# Fitting an antibody to the DIX domain of Dixin

A leucine juts from a loop in the DIX domain of human Dixin, offering an antibody a hydrophobic knob among polar neighbors. Here an antibody Fv is edited against that loop and the strands beside it. Nothing has been assayed: every structure and every effect on binding is a model's prediction.

Target sequence: CTKVLYFTDRSLTPFMVNIPKRLEEVTLKDFKAAIDREGNHRYHFKALDPEFGTVKEEIFHDDDAIPGWEGKIVAWVEEDH

Starting design: VH: EVQLVQSGAEVKKPGSSVKVSCKASGGSSNLHYYSWVRQAPGQGLEWMGGIMPIIGETNYAQKFQGRVTITADESTSTAYMELSSLRSEDTAVYYCARVEDIDSDDIIWGQGTLVTVSS VL: NFMLTQPHSVSESPGKTVTISCTRSSGNIGRYNVYWYQQRPGSAPTTVIYRNDNRSSGVPDRFSGSIDSSSNSASLTISGLKTEDEADYYCQSFGGSFFRSVFGGGTKLTVL

Predicted starting complex, target first:
Amino acid sequence: CTKVLYFTDRSLTPFMVNIPKRLEEVTLKDFKAAIDREGNHRYHFKALDPEFGTVKEEIFHDDDAIPGWEGKIVAWVEEDH
Amino acid sequence: EVQLVQSGAEVKKPGSSVKVSCKASGGSSNLHYYSWVRQAPGQGLEWMGGIMPIIGETNYAQKFQGRVTITADESTSTAYMELSSLRSEDTAVYYCARVEDIDSDDIIWGQGTLVTVSS
Amino acid sequence: NFMLTQPHSVSESPGKTVTISCTRSSGNIGRYNVYWYQQRPGSAPTTVIYRNDNRSSGVPDRFSGSIDSSSNSASLTISGLKTEDEADYYCQSFGGSFFRSVFGGGTKLTVL
């Protein structure tokens, strides 16, 4: 299982869910299914970039891999008009 | 009932640094969001920055970027704010504030710490 | 980057209702949480409203918070005004990067 902490526009405390896959196998599709939120969203994930250090990476496509942060997924889920 | 107890008042010279502590009486976890807010005499509240340790997130207001360092020690339930290169305009009461509970977005406040910067 | 604008002062008689506004300069006020704080002279702030319209524990139900998307503003409403409500009131909201926030300039409430 991969532990997921995610924040929405409306909360200072994170939501926590688990995805029954190893971190390296988790895709945006898996993430979307786990949080089960209706509507269009933008998704940013905390990542460690070898060149720039800690960054927030936006992921767009359902089959894209999700970057991890210290063995977990840390995400910001924003409503997209 | 959780209380935030801050370290005592300090008098500092220009150019020095100050480190203010904020201890949570009911314990702390790395999921607790802490923020630091200051108030100069006769002025309003000014957000300085905040920290959430579990996600490795520390953020600073642009005005203080490069001079402020916010840290937390989960084992002692204590957050810290260090402000360097002090100037007279940094004279203020410094407050810590924290989410009340890991499943609550309500905010509790420390009693404040007066830092006076004078030559 | 945004600003929150509050009236500098408001006043009203005991028993009446007062509303303190908090207008956001950019971005939709309804997308982010708004908090309201009360501060008496010489004291630390205390939270009265969190997440737009939730009263903190121990806060009387005559305090309420609301959001008006059309004016891009939040409001703190105090009904049945009492002399002990005389204080400074600050709004706070969020935007941009995670946990970054801004306070309004504060409103001095006088109860005549």

Antibody residues carry H: or L: for heavy or light chain and are numbered sequentially along each. Target residues have no prefix.

The leucine, Leu12, starts out cupped by CDR-H3, CDR-L1 and CDR-L3. On the strands, CDR-H2 and CDR-L3 cover Phe7 and Trp76. Each design adds swaps to the current lead, initially the starting antibody.

## Around the Leu12 loop

Problem: What do the tyrosines of H:S104Y + L:R31Y do?

Solution: The design ranks slightly lower and is dropped. H:Ser104 only grazes Thr13, but L:Arg31 in CDR-L1 forms a salt bridge with Asp9 and hydrogen-bonds to the Glu79 backbone. Tyrosine lacks that charge, a possible cost, though the new pose is too uncertain to tell.

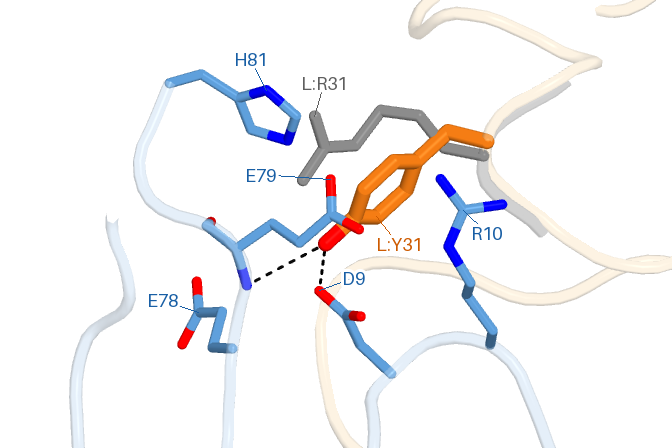
L:R31Y near Asp9, Arg10 and Glu79, with the superposed old side chain gray, the new one orange and target residues blue. In every panel, a dashed line is a polar contact in that particular model; the discussion ignores those that don't recur across predictions.

Problem: How does L:Y35M + L:F94G fare?

Solution: It is predicted to bind more weakly. Both original rings, from CDR-L1 and CDR-L3, rest against Leu12. A flexible methionine and a glycine probably enclose the leucine less well, but no reliable structure confirms this.

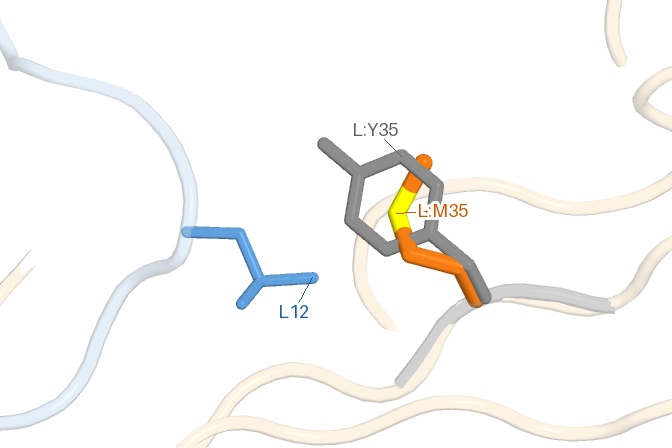
L:Y35M with the target's Leu12.

Problem: What follows from H:I102T + H:D105G in CDR-H3?

Solution: The predicted effect is negative. H:Ile102 merely brushes Thr13, whereas H:Asp105 hydrogen-bonds to Ser11, Thr13 and the backbone of Leu12 and Thr13. A carboxylate suits those hydroxyls and amides, so its removal is the likelier cause, although the new pose is unresolved.

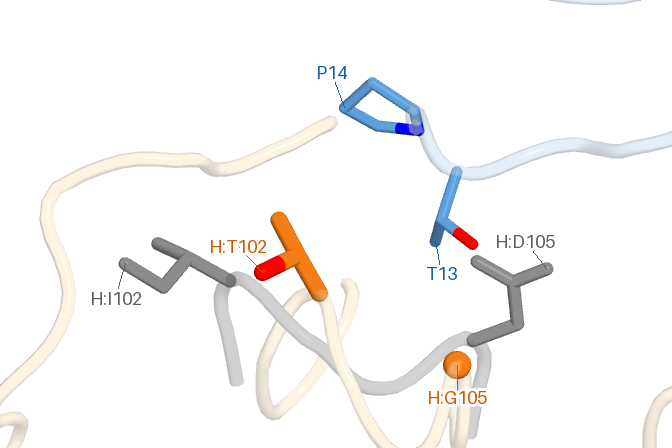
H:I102T + H:D105G with Thr13 and Pro14.

## Phe7 and the neighboring loop

Problem: Does H:M52I + H:I102N change the fit?

Solution: The ranking is about the same, so the current lead stays. Isoleucine takes over methionine's hydrophobic contact with Phe7 in CDR-H2. H:Asn102 reaches Phe15 and bonds to Thr13 through its own backbone, but losses elsewhere, including H:Ile54 against Leu5, may offset this.

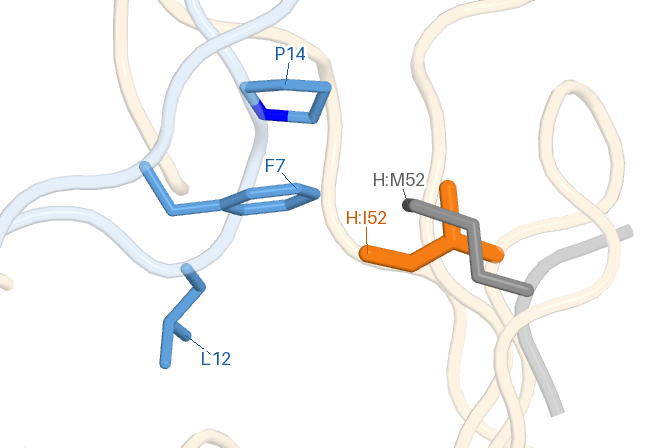
H:M52I beside Phe7, Leu12 and Pro14.

Problem: What about the larger rings of H:M52F + H:V99W?

Solution: Predicted binding is essentially unchanged, and neither swap is kept. H:Phe52 touches Pro14 as well as Phe7, and H:Trp99 meets Leu12 as valine does. The pose shifts and the Leu5 contact goes, suggesting that the bulk is accommodated by trading contacts.

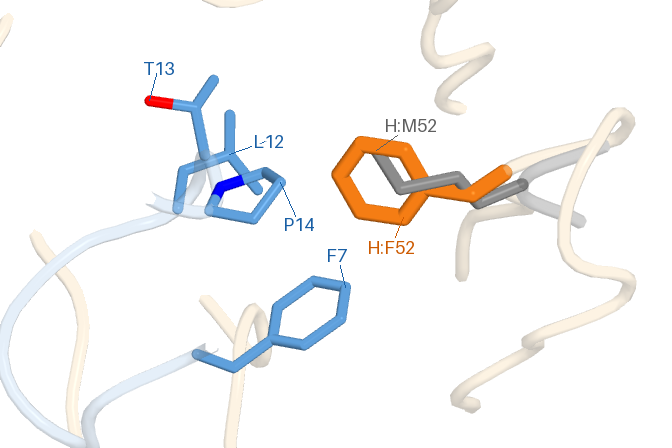
H:M52F with Phe7, Leu12, Thr13 and Pro14.

Problem: Where does H:D105G + L:F98S rank?

Solution: It ranks lower. The swaps remove the aspartate that grips the loop and the CDR-L3 ring lying against Phe7 and Trp76. Either loss could matter, and the model cannot place this antibody with confidence.

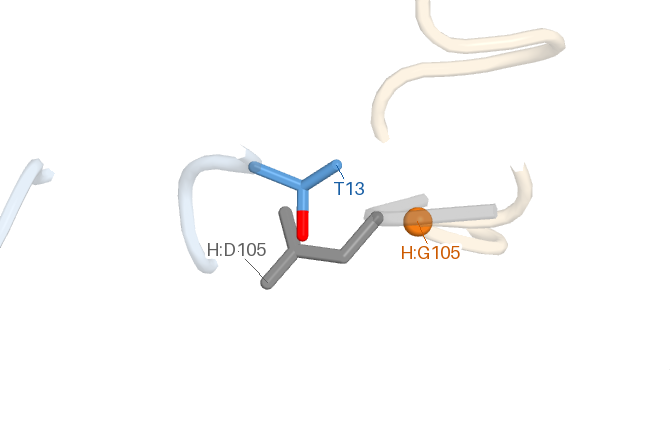
H:D105G with Thr13.

Problem: How do the asparagines of H:I102N + L:R31N compare?

Solution: The predicted effect is roughly neutral, leaving the current lead in place. H:Asn102 hydrogen-bonds to Thr13 and the Pro14 backbone, which isoleucine's side chain cannot do. L:Asn31 gives up arginine's links to Asp9 and Glu79, so gain and loss may cancel.

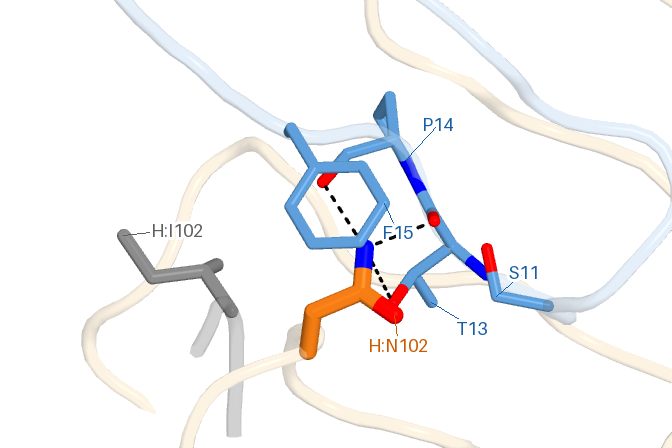
H:I102N alongside Ser11, Thr13, Pro14 and Phe15.

Problem: What happens with L:N33S + L:F98L?

Solution: The modelled interaction gets slightly stronger, and this becomes the current lead. L:Ser33 keeps asparagine's hydrogen bond to the Arg10 backbone with less packing, while L:Leu98 stays against Trp76 but leaves Phe7. Smaller side chains seem sufficient, though the contacts do not explain the gain.

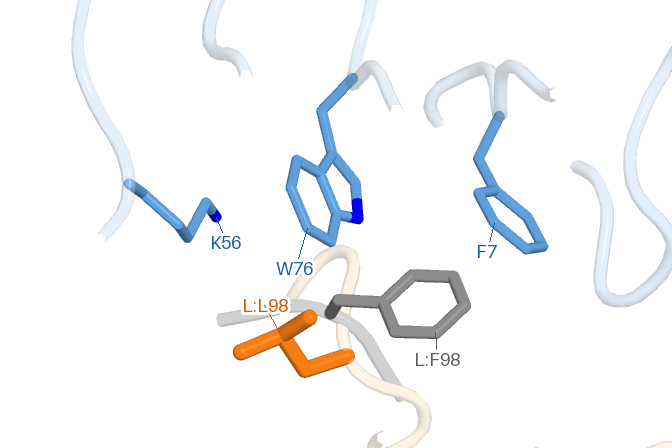
L:F98L with Phe7, Lys56 and Trp76.

## The strand face and the rim of the loop

Problem: What is the effect of H:I54V + H:I107Q?

Solution: The pair is predicted to impair binding. H:Ile54 in CDR-H2 reaches Leu5, while the shorter valine finds no stable partner. Position H:107 only skims Leu12 either way, so lost hydrophobic reach is a plausible cause, though glutamine may also disturb CDR-H3.

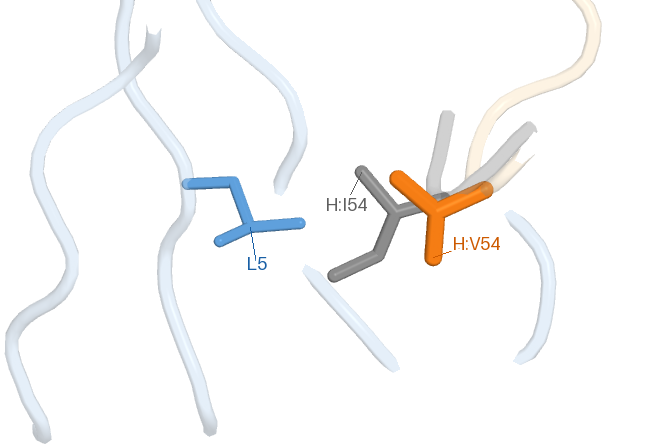
H:I54V with Leu5.

Problem: How does the interface respond to H:L31N + H:G56D?

Solution: The design is predicted to bind more tightly and becomes the current lead. Position H:31 in CDR-H1 has no lasting contact before or after. H:Asp56 leans on Trp69, where glycine offers a backbone hydrogen bond to Lys46, and H:Ile55 gains Trp76. Better seating of CDR-H2 may be responsible, but neither swap is tested alone.

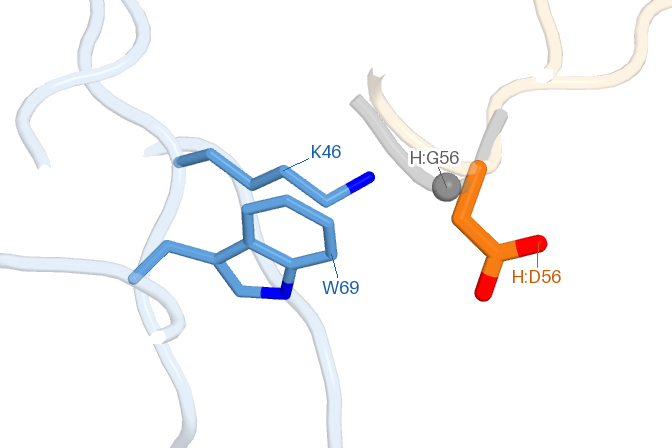
H:G56D beside Lys46 and Trp69.

Problem: What does H:V99A + H:I107H do in CDR-H3?

Solution: The modelled interaction weakens. Alanine retains valine's contact with Leu12 but not Thr13, and histidine remains at the fringe of Leu12. H:Ile55 and H:Glu57 also lose Trp76, hinting that changes beside the loop carry over to the strands.

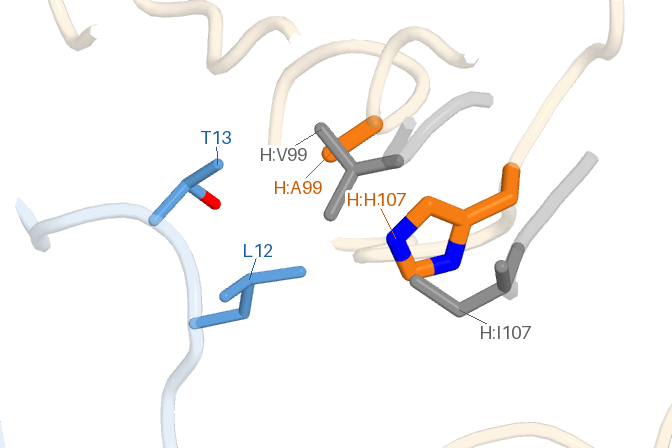
H:V99A + H:I107H with Leu12 and Thr13.

Problem: What comes of the charge changes in H:E57V + L:R31E?

Solution: The predicted effect is strongly negative. H:Glu57 pairs with Lys46 and lies against Trp76, while L:Arg31 pairs with Asp9. Neither replacement can make those salt bridges, and the new glutamate could repel Asp9. Without a trustworthy pose, that remains an inference.

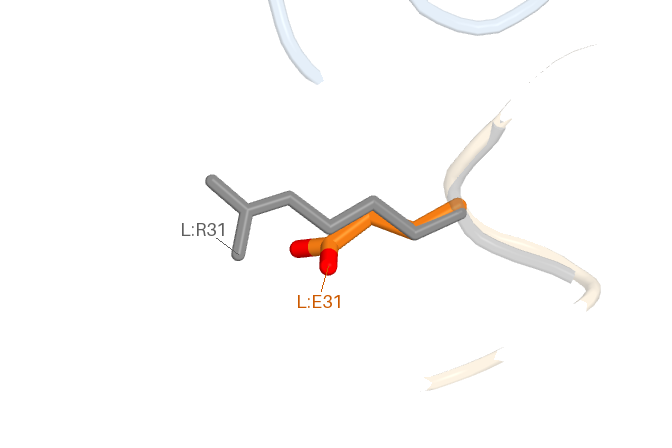
L:R31E, with no target residue near enough to draw.

## From Trp76 across to Leu12

Problem: How does H:M52V + L:S97F compare?

Solution: It ranks slightly higher and takes over as the current lead. L:Phe97 in CDR-L3 gives up serine's hydrogen bond to Glu78, keeps the backbone bond to Trp76, and extends its packing from those residues to His44 and Lys56. That broader cover may outweigh H:Val52 nearly losing touch with Phe7.

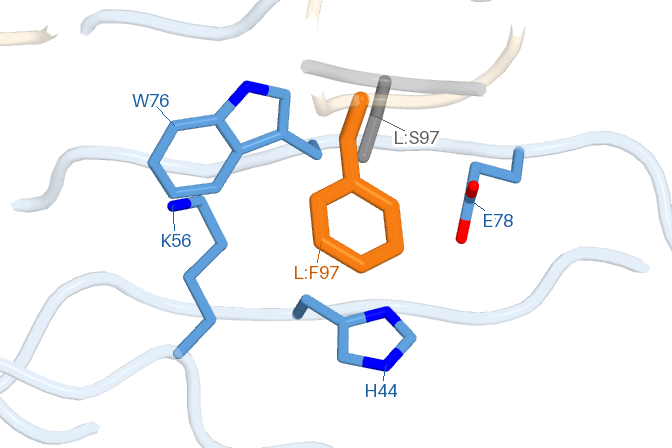
L:S97F among His44, Lys56, Trp76 and Glu78.

Problem: Where does H:V99A + H:D105G land?

Solution: Predicted binding is weaker. Alanine again loses Thr13, and glycine replaces none of the aspartate's hydrogen bonds. New contacts with Pro14 apparently cannot make up for the looser hold on the loop.

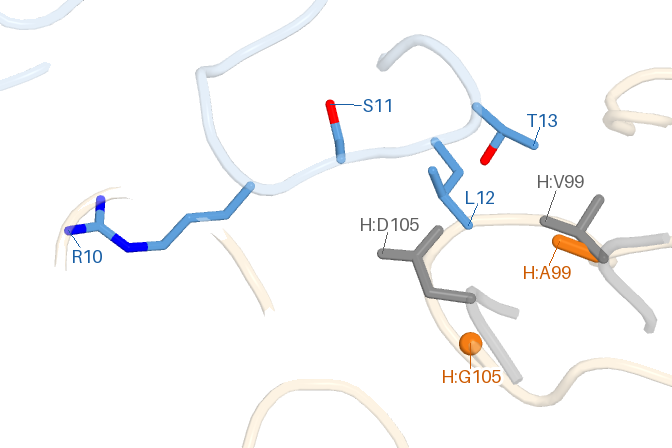
H:V99A + H:D105G with the loop from Arg10 to Thr13.

Problem: What does L:R51W + L:F97R bring?

Solution: The design ranks far lower. L:Arg51 in CDR-L2 scarcely reaches Arg10, while L:Phe97 covers the Trp76 patch. Tryptophan might crowd the loop, or arginine might unsettle the patch in this combination, but the pose is too doubtful to say.

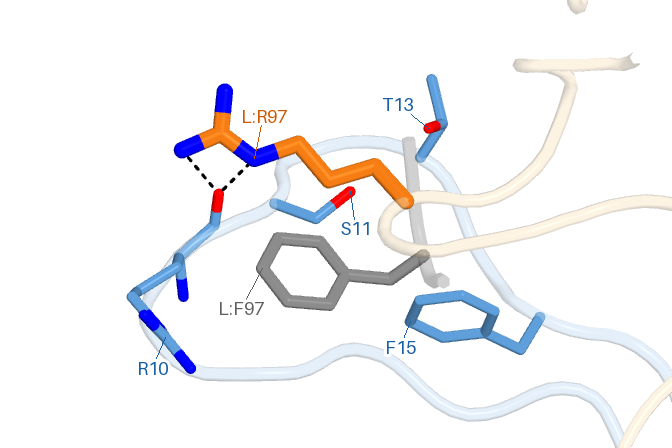
L:F97R with Arg10, Ser11, Thr13 and Phe15, the old binder overlaid on the new pose.

Problem: How does H:S104Q + L:Y35T turn out?

Solution: It is predicted to impair binding. H:Gln104 loses serine's marginal contact with Thr13, and L:Thr35 does not reach Leu12 as tyrosine does. H:Tyr33 also leaves Leu12, suggesting that the pocket around the leucine opens up.

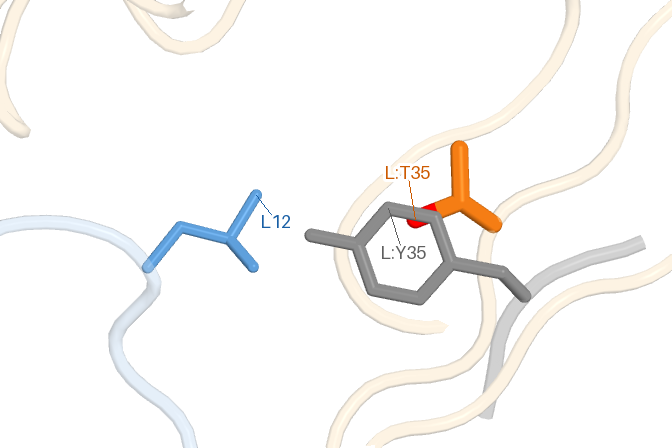
L:Y35T with Leu12.

Problem: What results from H:I102N + L:F97R?

Solution: The modelled interaction is about as strong as before, and the current lead stays. L:Arg97 preserves phenylalanine's packing except at Lys56 and adds a salt bridge to Glu78. H:Asn102 again bonds to Thr13 and Pro14, but H:Asp105 releases Ser11, perhaps offsetting the gains. Arginine can therefore fit, which casts suspicion on L:R51W in the earlier pairing.

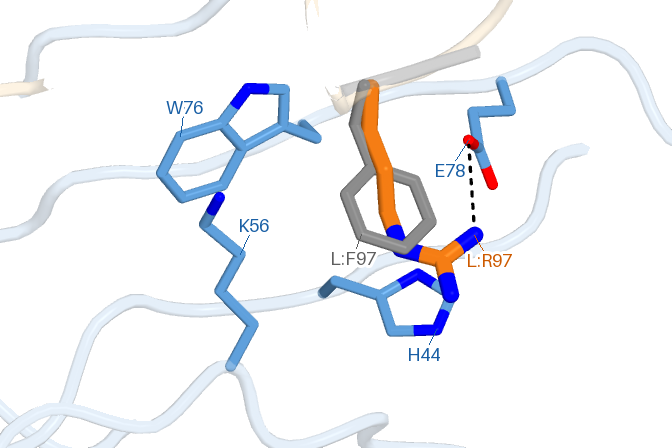
L:F97R among His44, Lys56, Trp76 and Glu78.

## The whole interface

The best design carries L:N33S + L:F98L, H:L31N + H:G56D and H:M52V + L:S97F. It ranks far higher than the start, and its interface is predicted with moderate confidence.

Final design: VH: EVQLVQSGAEVKKPGSSVKVSCKASGGSSNNHYYSWVRQAPGQGLEWMGGIVPIIDETNYAQKFQGRVTITADESTSTAYMELSSLRSEDTAVYYCARVEDIDSDDIIWGQGTLVTVSS VL: NFMLTQPHSVSESPGKTVTISCTRSSGNIGRYSVYWYQQRPGSAPTTVIYRNDNRSSGVPDRFSGSIDSSSNSASLTISGLKTEDEADYYCQSFGGFLFRSVFGGGTKLTVL

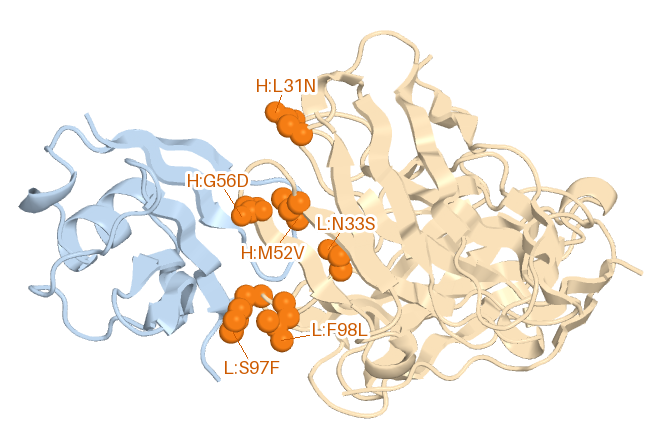
The final complex, with the target pale blue, the antibody pale orange and side chains that differ from the start as orange spheres.

Because swaps come in pairs, each position's role is inferred. At the target's loop, the predictions favor aromatic walls around Leu12 at L:35 and L:94, a hydrophobic side chain at least as large as valine at H:99, and aspartate at H:105 to hold Ser11 through Thr13. Every design with glycine at H:105, alanine at H:99, no ring at L:35 or a polar replacement for H:Ile107 ranks lower.

On the strands, they favor H:Ile54 reaching Leu5, H:Asp56 beside Trp69, leucine at L:98, and a large side chain such as phenylalanine at L:97 over Trp76. Position H:52 accepts varied hydrophobic residues, while asparagine's extra hydrogen bonds at H:102 bring no net predicted gain in any pairing tried.

The predictions also favor complementary charges, with H:Glu57 facing Lys46 and Lys56 and L:Arg31 facing Asp9, although asparagine at L:31 is tolerated alongside H:Asn102. The changes most worth avoiding are an acid at L:31 combined with loss of the acid at H:57, and, more tentatively, tryptophan at L:51.